# Shaping a nanobody against a DUF4224 protein

The target is a DUF4224 domain-containing protein from Betaproteobacteria: MSTPIFLTNDEISHLTARKNKGAQIDALRRMGLPFFVNATGHPVVTRAAIEGGFKARQEAANVWTPQVLKTA

The binder starts as this 120-residue nanobody: ELQLVESGGGLVQAGGSLTVSCAASGRTSGIVYMGWSRQAPGKERELVAGILLSITKSYADTVKGRFTISRDNAKNTLYLQMNSLKPEDTAMYYCAALSTERDGRLARYWGQGTQVTVSG

Folding the sequences together gives this model.
Amino acid sequence: MSTPIFLTNDEISHLTARKNKGAQIDALRRMGLPFFVNATGHPVVTRAAIEGGFKARQEAANVWTPQVLKTA
Amino acid sequence: ELQLVESGGGLVQAGGSLTVSCAASGRTSGIVYMGWSRQAPGKERELVAGILLSITKSYADTVKGRFTISRDNAKNTLYLQMNSLKPEDTAMYYCAALSTERDGRLARYWGQGTQVTVSG
């Protein structure tokens, strides 16, 4: 995949539904999404933080799935 | 609460085309990412294509130029148009989504999968 490593400012605004950097940081913490805060106080999120959960089959068999088997 | 149902899989000859679809239902307002992963027999599941926030599309190198991901937000349906299919594209194709729950946490969701078989 040939995409930028970090989410854009527009992507972070859409992801968090916030424009303010403090509110964006609060939303990211609540999401449980790993992020960094840069020198201007803005959050920085990698695409890997979003996409990384969809590579391994074992994740589909995890904790929240016991009732999913009846519908899967 | 979010449910994903894939359809459109089948048998196709090498060089052919096929579109698979993923219908999202239930609470769809929190979806921030949708994508397609595939798993061939004896291999690990791999991410094939994804759309972040209905804005940014990404593709695995193995499908770049041949596959196109798109989403119809009004129908809450994700599509994968697969062209120039090769036998190595044979796999179970799974729809996946990342959604913000009512409490603000992210959760991952998977569909049951749809089989794509490319004979050559």
């Amino acid at each position: 995949m040939s995409t930028p490593i970090f989410l854009t400012n527009d992507e972070i605004s859409h992801l968090t539904a916030r424009k303010n950097k403090g509110a964006q940081i609060d939303a990211l913490r609540r999401m449980g999404l790993p992020f960094f805060v840069n020198a201007t106080g803005h959050p920085v999120v990698t695409r890997a933080a979003i996409e990384g959960g969809f590579k391994a089959r074992q994740e589909a068999a995890n904790v929240w799935t016991p009732q999913v088997l009846k519908t899967a | 609460e979010l449910q994903l149902v894939e359809s459109g899989g089948g048998l196709v000859q090498a060089g052919g085309s096929l579109t698979v679809s993923c219908a999202a239902s239930g609470r769809t307002s929190g979806i921030v990412y949708m994508g397609w992963s595939r798993q061939a027999p004896g291999k690990e599941r791999e991410l094939v294509a994804g759309i972040l926030l209905s804005i940014t599309k990404s593709y695995a190198d193995t499908v770049k130029g041949r596959f196109t991901i798109s989403r119809d937000n009004a129908k809450n349906t994700l599509y994968l148009q697969m062209n120039s299919l090769k036998p190595e594209d044979t796999a179970m194709y799974y729809c996946a989504a990342l959604s913000t729950e009512r409490d603000g946490r992210l959760a991952r969701y998977w569909g049951q999968g749809t089989q794509v078989t490319v004979s050559g």

The site is mostly helical, mixing hydrophobic target residues (L15, M31, I50, F54) with acidic ones (E11, E51). All three CDR loops and part of the framework reach it.

Numbering is sequential along each chain, not an antibody scheme, and residues are the binder's unless marked as the target's. Every structure and outcome here is a computed prediction, with no laboratory measurement behind it.

## K57N/A97D/G104R

K57 in CDR2 grazes target T3. In CDR3, A97 grazes target F54, and G104 shares a backbone hydrogen bond with target M31.

Introducing these swaps is predicted to lower binding sharply, so the starting design stays. No reliable pose emerges. The bond may need glycine's flexibility, but any of the swaps could be responsible.

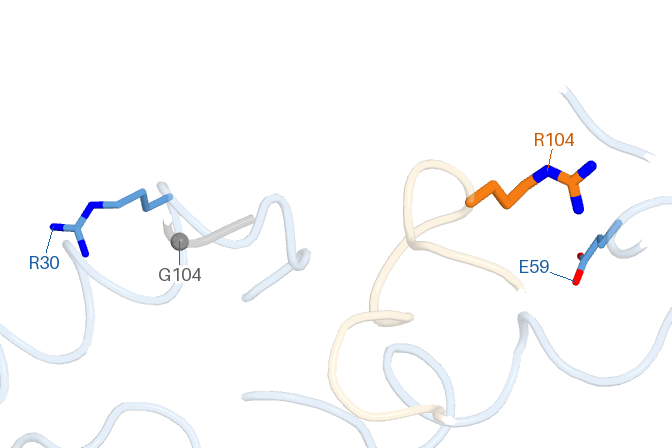
G104R overlaid on the earlier pose, with the old residue gray, the new one orange, and target R30 and E59 blue. These views use one predicted model apiece and draw its polar contacts as dashes; the description keeps to bonds found in a majority of the models.

## R105H

R105 in CDR3 only brushes target R30 and M31.

This variant's predicted engagement with the target remains about steady, and it is not kept. Histidine brushes the same residues, while S58 and D61 lose their contacts with target M1, which suggests those contribute little.

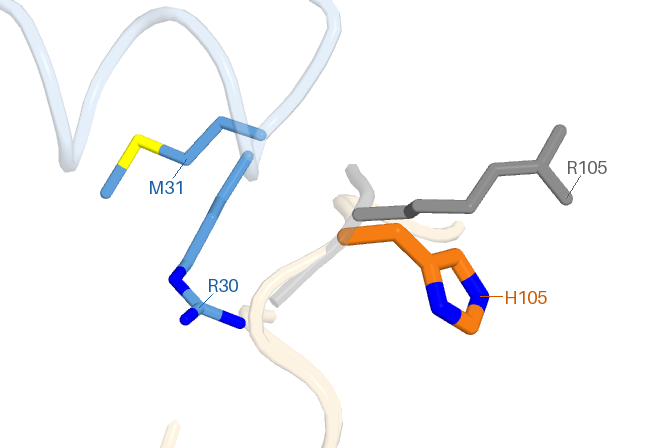
R105H beside target R30 and M31.

## S58T/L98D/L106Q

S58 in CDR2 touches target M1 and hydrogen-bonds to target E51. In CDR3, L98 rests against target I50 and F54, and L106 against target M31 and L33.

Relative to the best design so far, this set is predicted to be highly detrimental and is dropped. No convincing complex forms, plausibly because polar groups replace two leucines on hydrophobic surface.

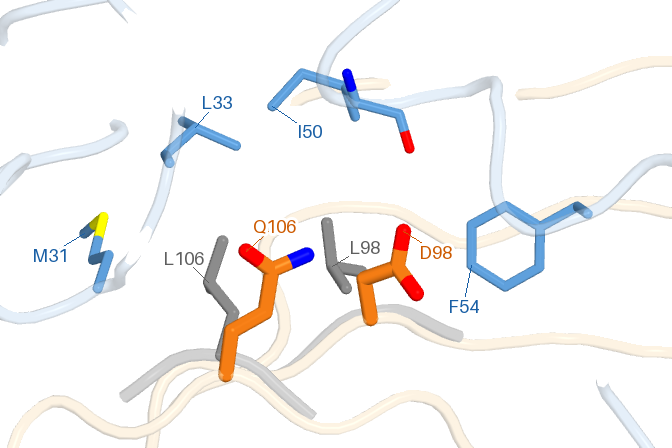
L106Q and L98D overlaid on the earlier pose, with target M31, L33, I50 and F54.

## A96K

A96 in CDR3 sets its methyl group against target F54.

With A96K, the binder's modelled hold loosens, so alanine stays. Lysine hydrogen-bonds to the backbone of target E51, but the pose shifts, and Y33, S37 and L98 lose contact with target F54. A long, charged side chain seems to disrupt the cluster around that ring.

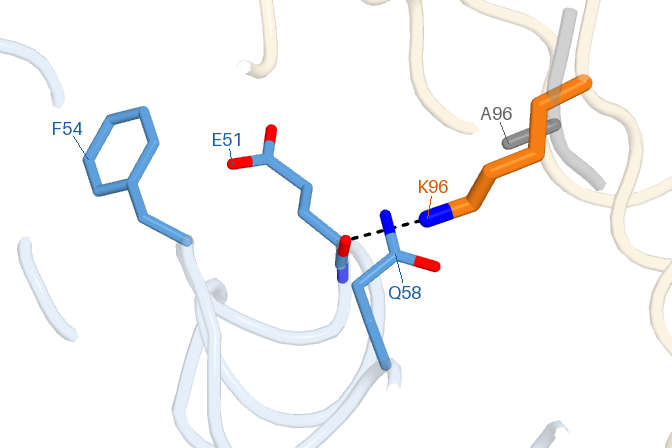
A96K with target E51, F54 and Q58.

## T56V/G104I/R105K

T56 in CDR2 hydrogen-bonds to target E11, G104 pairs with the backbone of target M31, and R105 skims target R30 and M31.

Under these swaps, predicted binding is far worse, and none is kept. The pose is uncertain. Valine lacks threonine's hydroxyl and isoleucine restricts the backbone, so either might contribute.

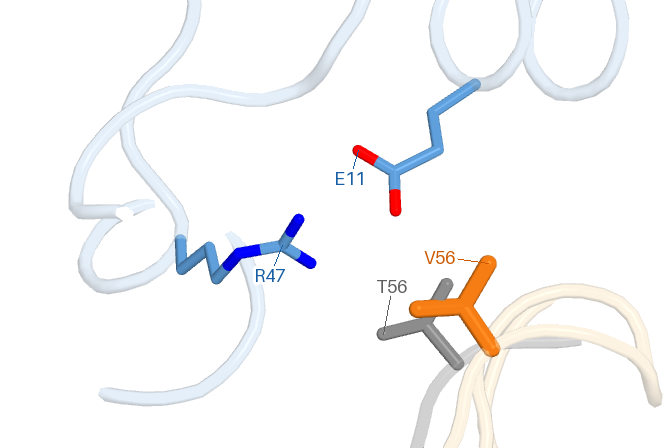
T56V with target E11 and R47.

## S58R/A96L/R108W

S58 bonds to target E51, A96 touches target F54, and R108 in CDR3 lies against target G53 and F54.

The computed binding call is a large loss, and the variant is set aside without a credible pose. Bulkier residues may crowd target F54, though the swap at 58 could also be responsible.

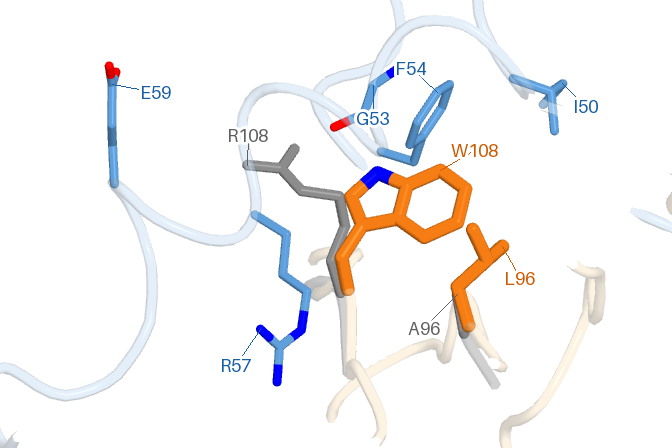
R108W and A96L with target I50, G53, F54, R57 and E59.

## L53Q/K57N/A97W

L53 in CDR2 nestles against target E11, H14 and L15. K57 and A97 lightly touch target T3 and F54, respectively.

Introducing this trio is expected to lower binding greatly, so it is discarded. No dependable pose remains. Losing leucine's nonpolar contact is one possible cause, and fitting tryptophan into alanine's space is another.

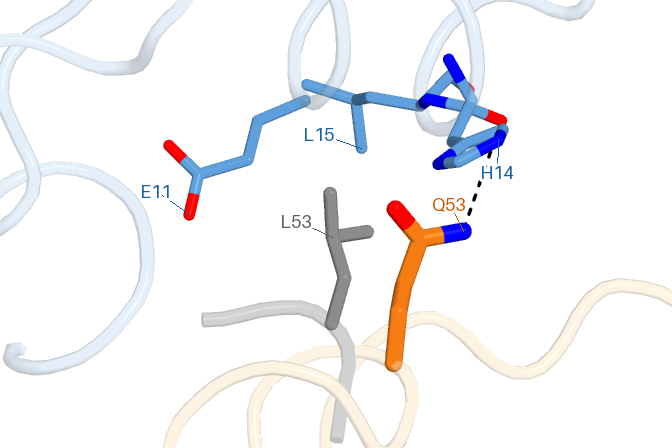
L53Q with target E11, H14 and L15.

## I55N

I55 in CDR2 makes only glancing contact with target H14.

The variant's predicted engagement fades drastically, leaving no trustworthy pose, and isoleucine stays. The contacts do not explain this. Perhaps I55 supports the shape of its loop.

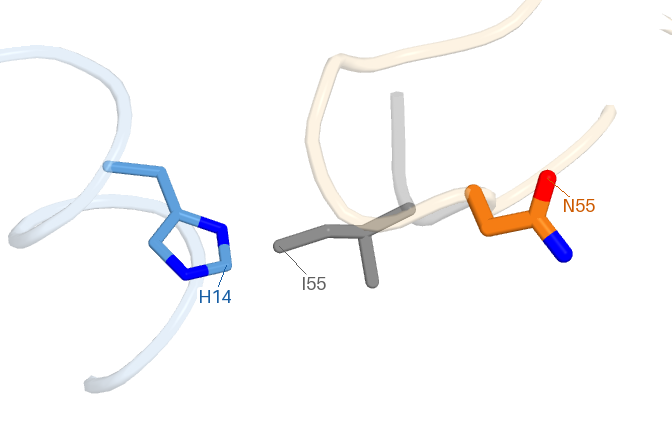
I55N beside target H14.

## I55S/T56R/S58Y

Within CDR2, I55 grazes target H14, while T56 and S58 hydrogen-bond to target E11 and E51, respectively.

The combination is predicted to be very detrimental to binding and is dropped. The binder finds no clear placement. This fits a need for isoleucine at 55, although two hydrogen-bonding residues change too.

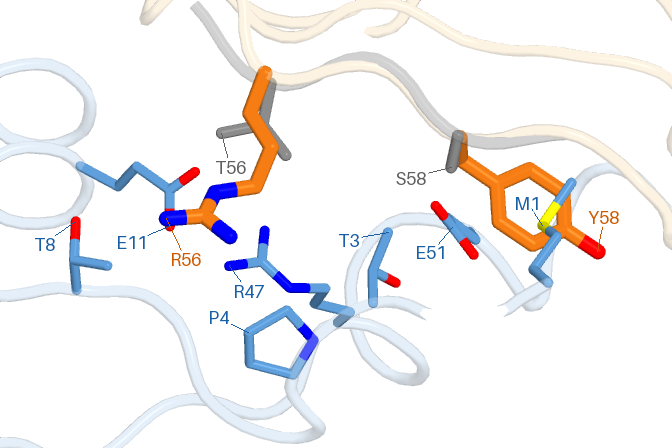
S58Y and T56R overlaid on the earlier pose, with target M1, T3, P4, T8, E11, R47 and E51.

## S29D/V32I/I55R

In CDR1, S29 has no lasting target contact and V32 touches target L15. I55 sits at the edge of target H14.

With these swaps, the modelled hold loosens severely, and the starting design remains the best so far. There is no reliable pose to inspect, but the earlier I55N result makes position 55 a suspect.

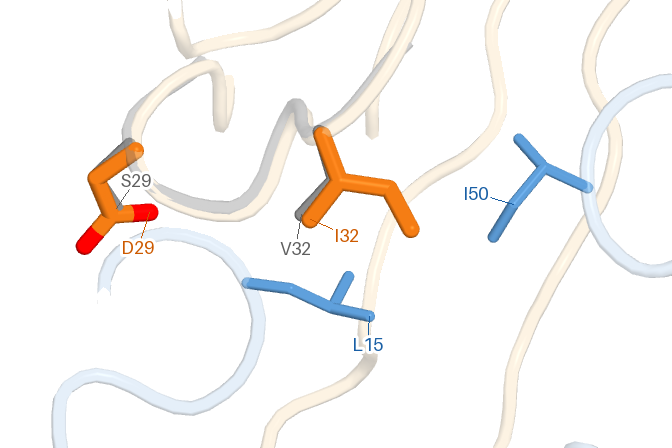
V32I and S29D overlaid on the earlier pose, with target L15 and I50.

## R108L

R108 lays its long, positively charged side chain against target G53 and F54.

Under R108L, predicted binding is better, and this becomes the best design so far. Leucine contacts target F54, R57 and Q58. It probably suits the aromatic ring while removing a positive charge near target R57.

The pose also shifts. S37 trades its hydrogen bond to the backbone of target F54 for one to target Q58, which the R45 backbone also bonds, and L47 reaches target F54. L52 leaves target L7, and T56 loses its bond to target E11.

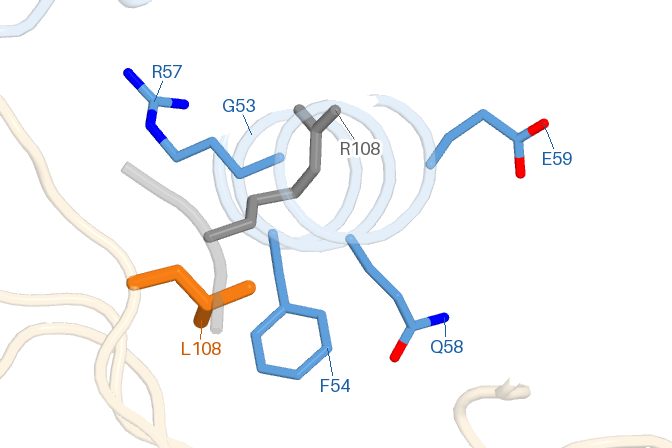
R108L with target G53, F54, R57, Q58 and E59.

## L106K

L106 lies against target M31 and L33, and now makes a backbone hydrogen bond with target R57.

The computed binding call for L106K is a large loss, so leucine stays. No convincing pose survives. Lysine's charge probably suits neither the hydrophobic patch nor the nearby target arginine.

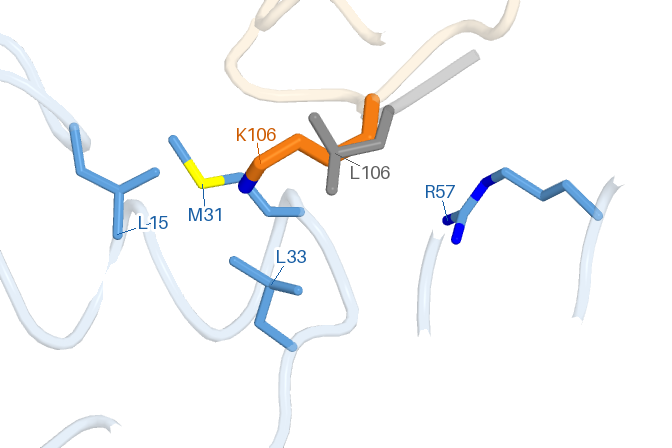
L106K overlaid on the earlier pose, with target L15, M31, L33 and R57.

## V32I

V32 in CDR1 leans on target L15.

Introducing V32I alone is predicted to leave binding essentially intact, and it is not adopted here. Isoleucine touches the same target leucine, so its extra carbon appears tolerated without adding much.

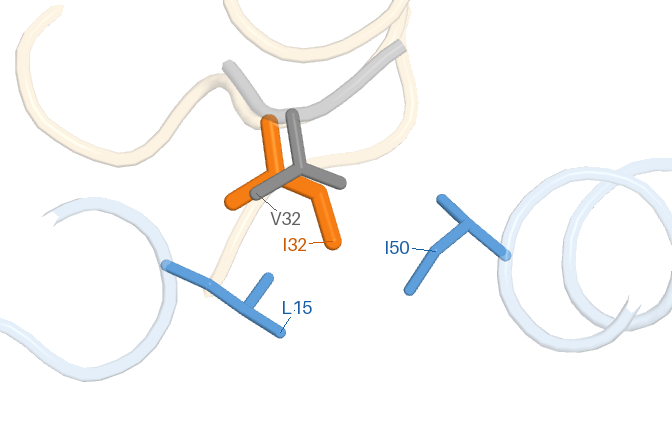
V32I with target L15 and I50.

## V32A/L108W/Y109H

V32 touches target L15, and L108 meets target F54, R57 and Q58. Y109 in CDR3 has no stable target contact.

This variant's predicted engagement fades steeply, and it is rejected with its pose unresolved. Alanine may be too small or tryptophan too large, but the effects cannot be separated.

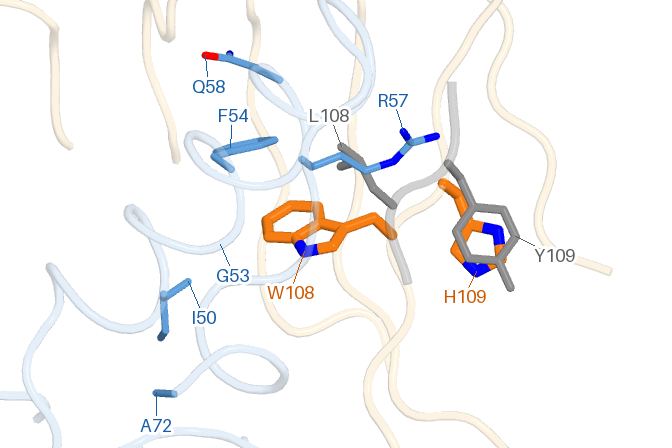
L108W and Y109H with target I50, G53, F54, R57, Q58 and A72.

## Y33K

Y33 in CDR1 presses against target I50, E51 and F54, and hydrogen-bonds to that glutamate.

Relative to the best design so far, Y33K is predicted to be strongly detrimental, so tyrosine stays. No credible complex appears. Lysine could in principle pair with target E51, but probably cannot replace the ring's broad packing surface.

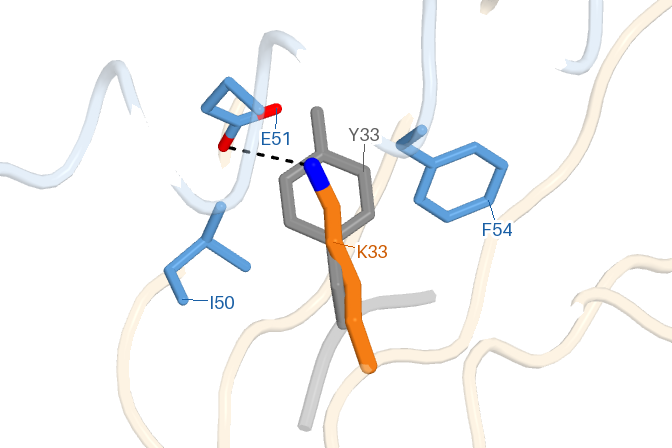
Y33K with target I50, E51 and F54.

## V32I/T56Y/Y109I

V32 touches target L15, T56 now contacts and hydrogen-bonds to target R47, and Y109 has no consistent target partner.

With these swaps, the modelled hold tightens, and all three join R108L in the best design so far. Y56 spans target T3, E11 and R47 and restores a hydrogen bond to target E11. I32 touches target L15 and I50, while I109 still lacks a steady contact. Tyrosine's longer reach is a plausible explanation, since V32I alone changes little, but no variant isolates it.

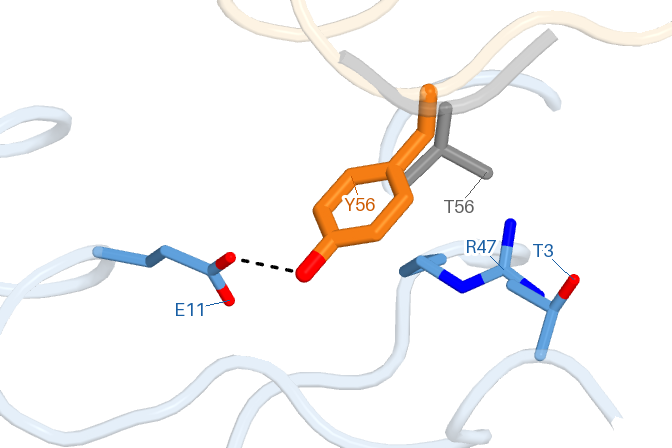
T56Y with target T3, E11 and R47.

## L108R

L108 sits against target F54, R57 and Q58, and this swap restores the original arginine.

Under L108R, predicted binding is far worse, so leucine stays. No reliable pose remains, consistent with repulsion from target R57. The starting design does accommodate arginine, so its cost probably depends on the pose and the other swaps.

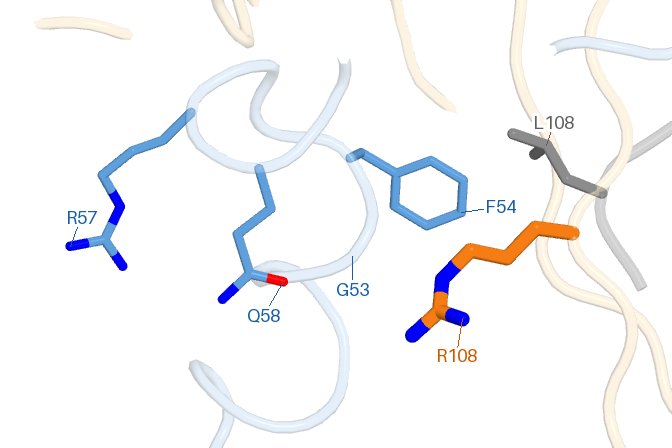
L108R with target G53, F54, R57 and Q58.

## The design with V32I/T56Y/R108L/Y109I

The best design overall carries these four swaps. It is predicted to bind far better than the start, with moderate confidence in its interface.

Its sequence is: ELQLVESGGGLVQAGGSLTVSCAASGRTSGIIYMGWSRQAPGKERELVAGILLSIYKSYADTVKGRFTISRDNAKNTLYLQMNSLKPEDTAMYYCAALSTERDGRLALIWGQGTQVTVSG

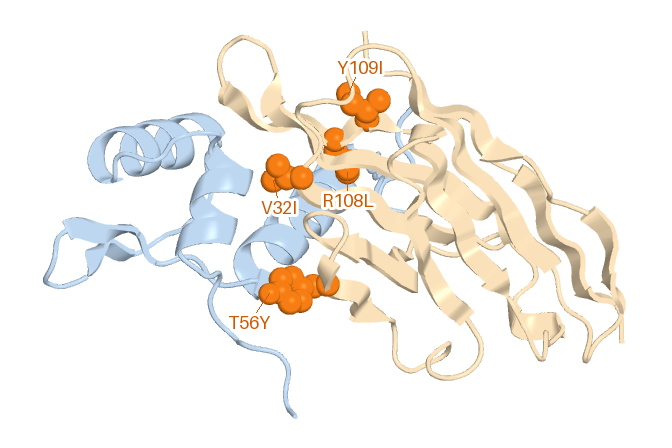
The whole final complex, with the target pale blue, the binder pale orange, and V32I/T56Y/R108L/Y109I as orange spheres.

## What this target wants

The predictions favor a hydrophobic cluster around target F54, built from Y33, L47, A96, L98, L108 and W110. Single swaps support aromatic tyrosine at 33, small alanine at 96 and nonpolar leucine at 108. They also support leucine at 106, covering target M31 and L33. Positively charged replacements lower predicted binding at all four positions.

Around this core, the favored design places an aliphatic residue at 32 against target L15, and leucine at 53 against target E11 and H14. Hydrogen bonds run from Y56 to target E11, S58 to target E51, S37 to target Q58, and the G104 backbone to target M31, though their separate contributions are untested.

The predictions also favor keeping I55 despite its slight contact. Tryptophan at 108 and replacements for G104 deserve caution, although the evidence against them comes only from combined swaps.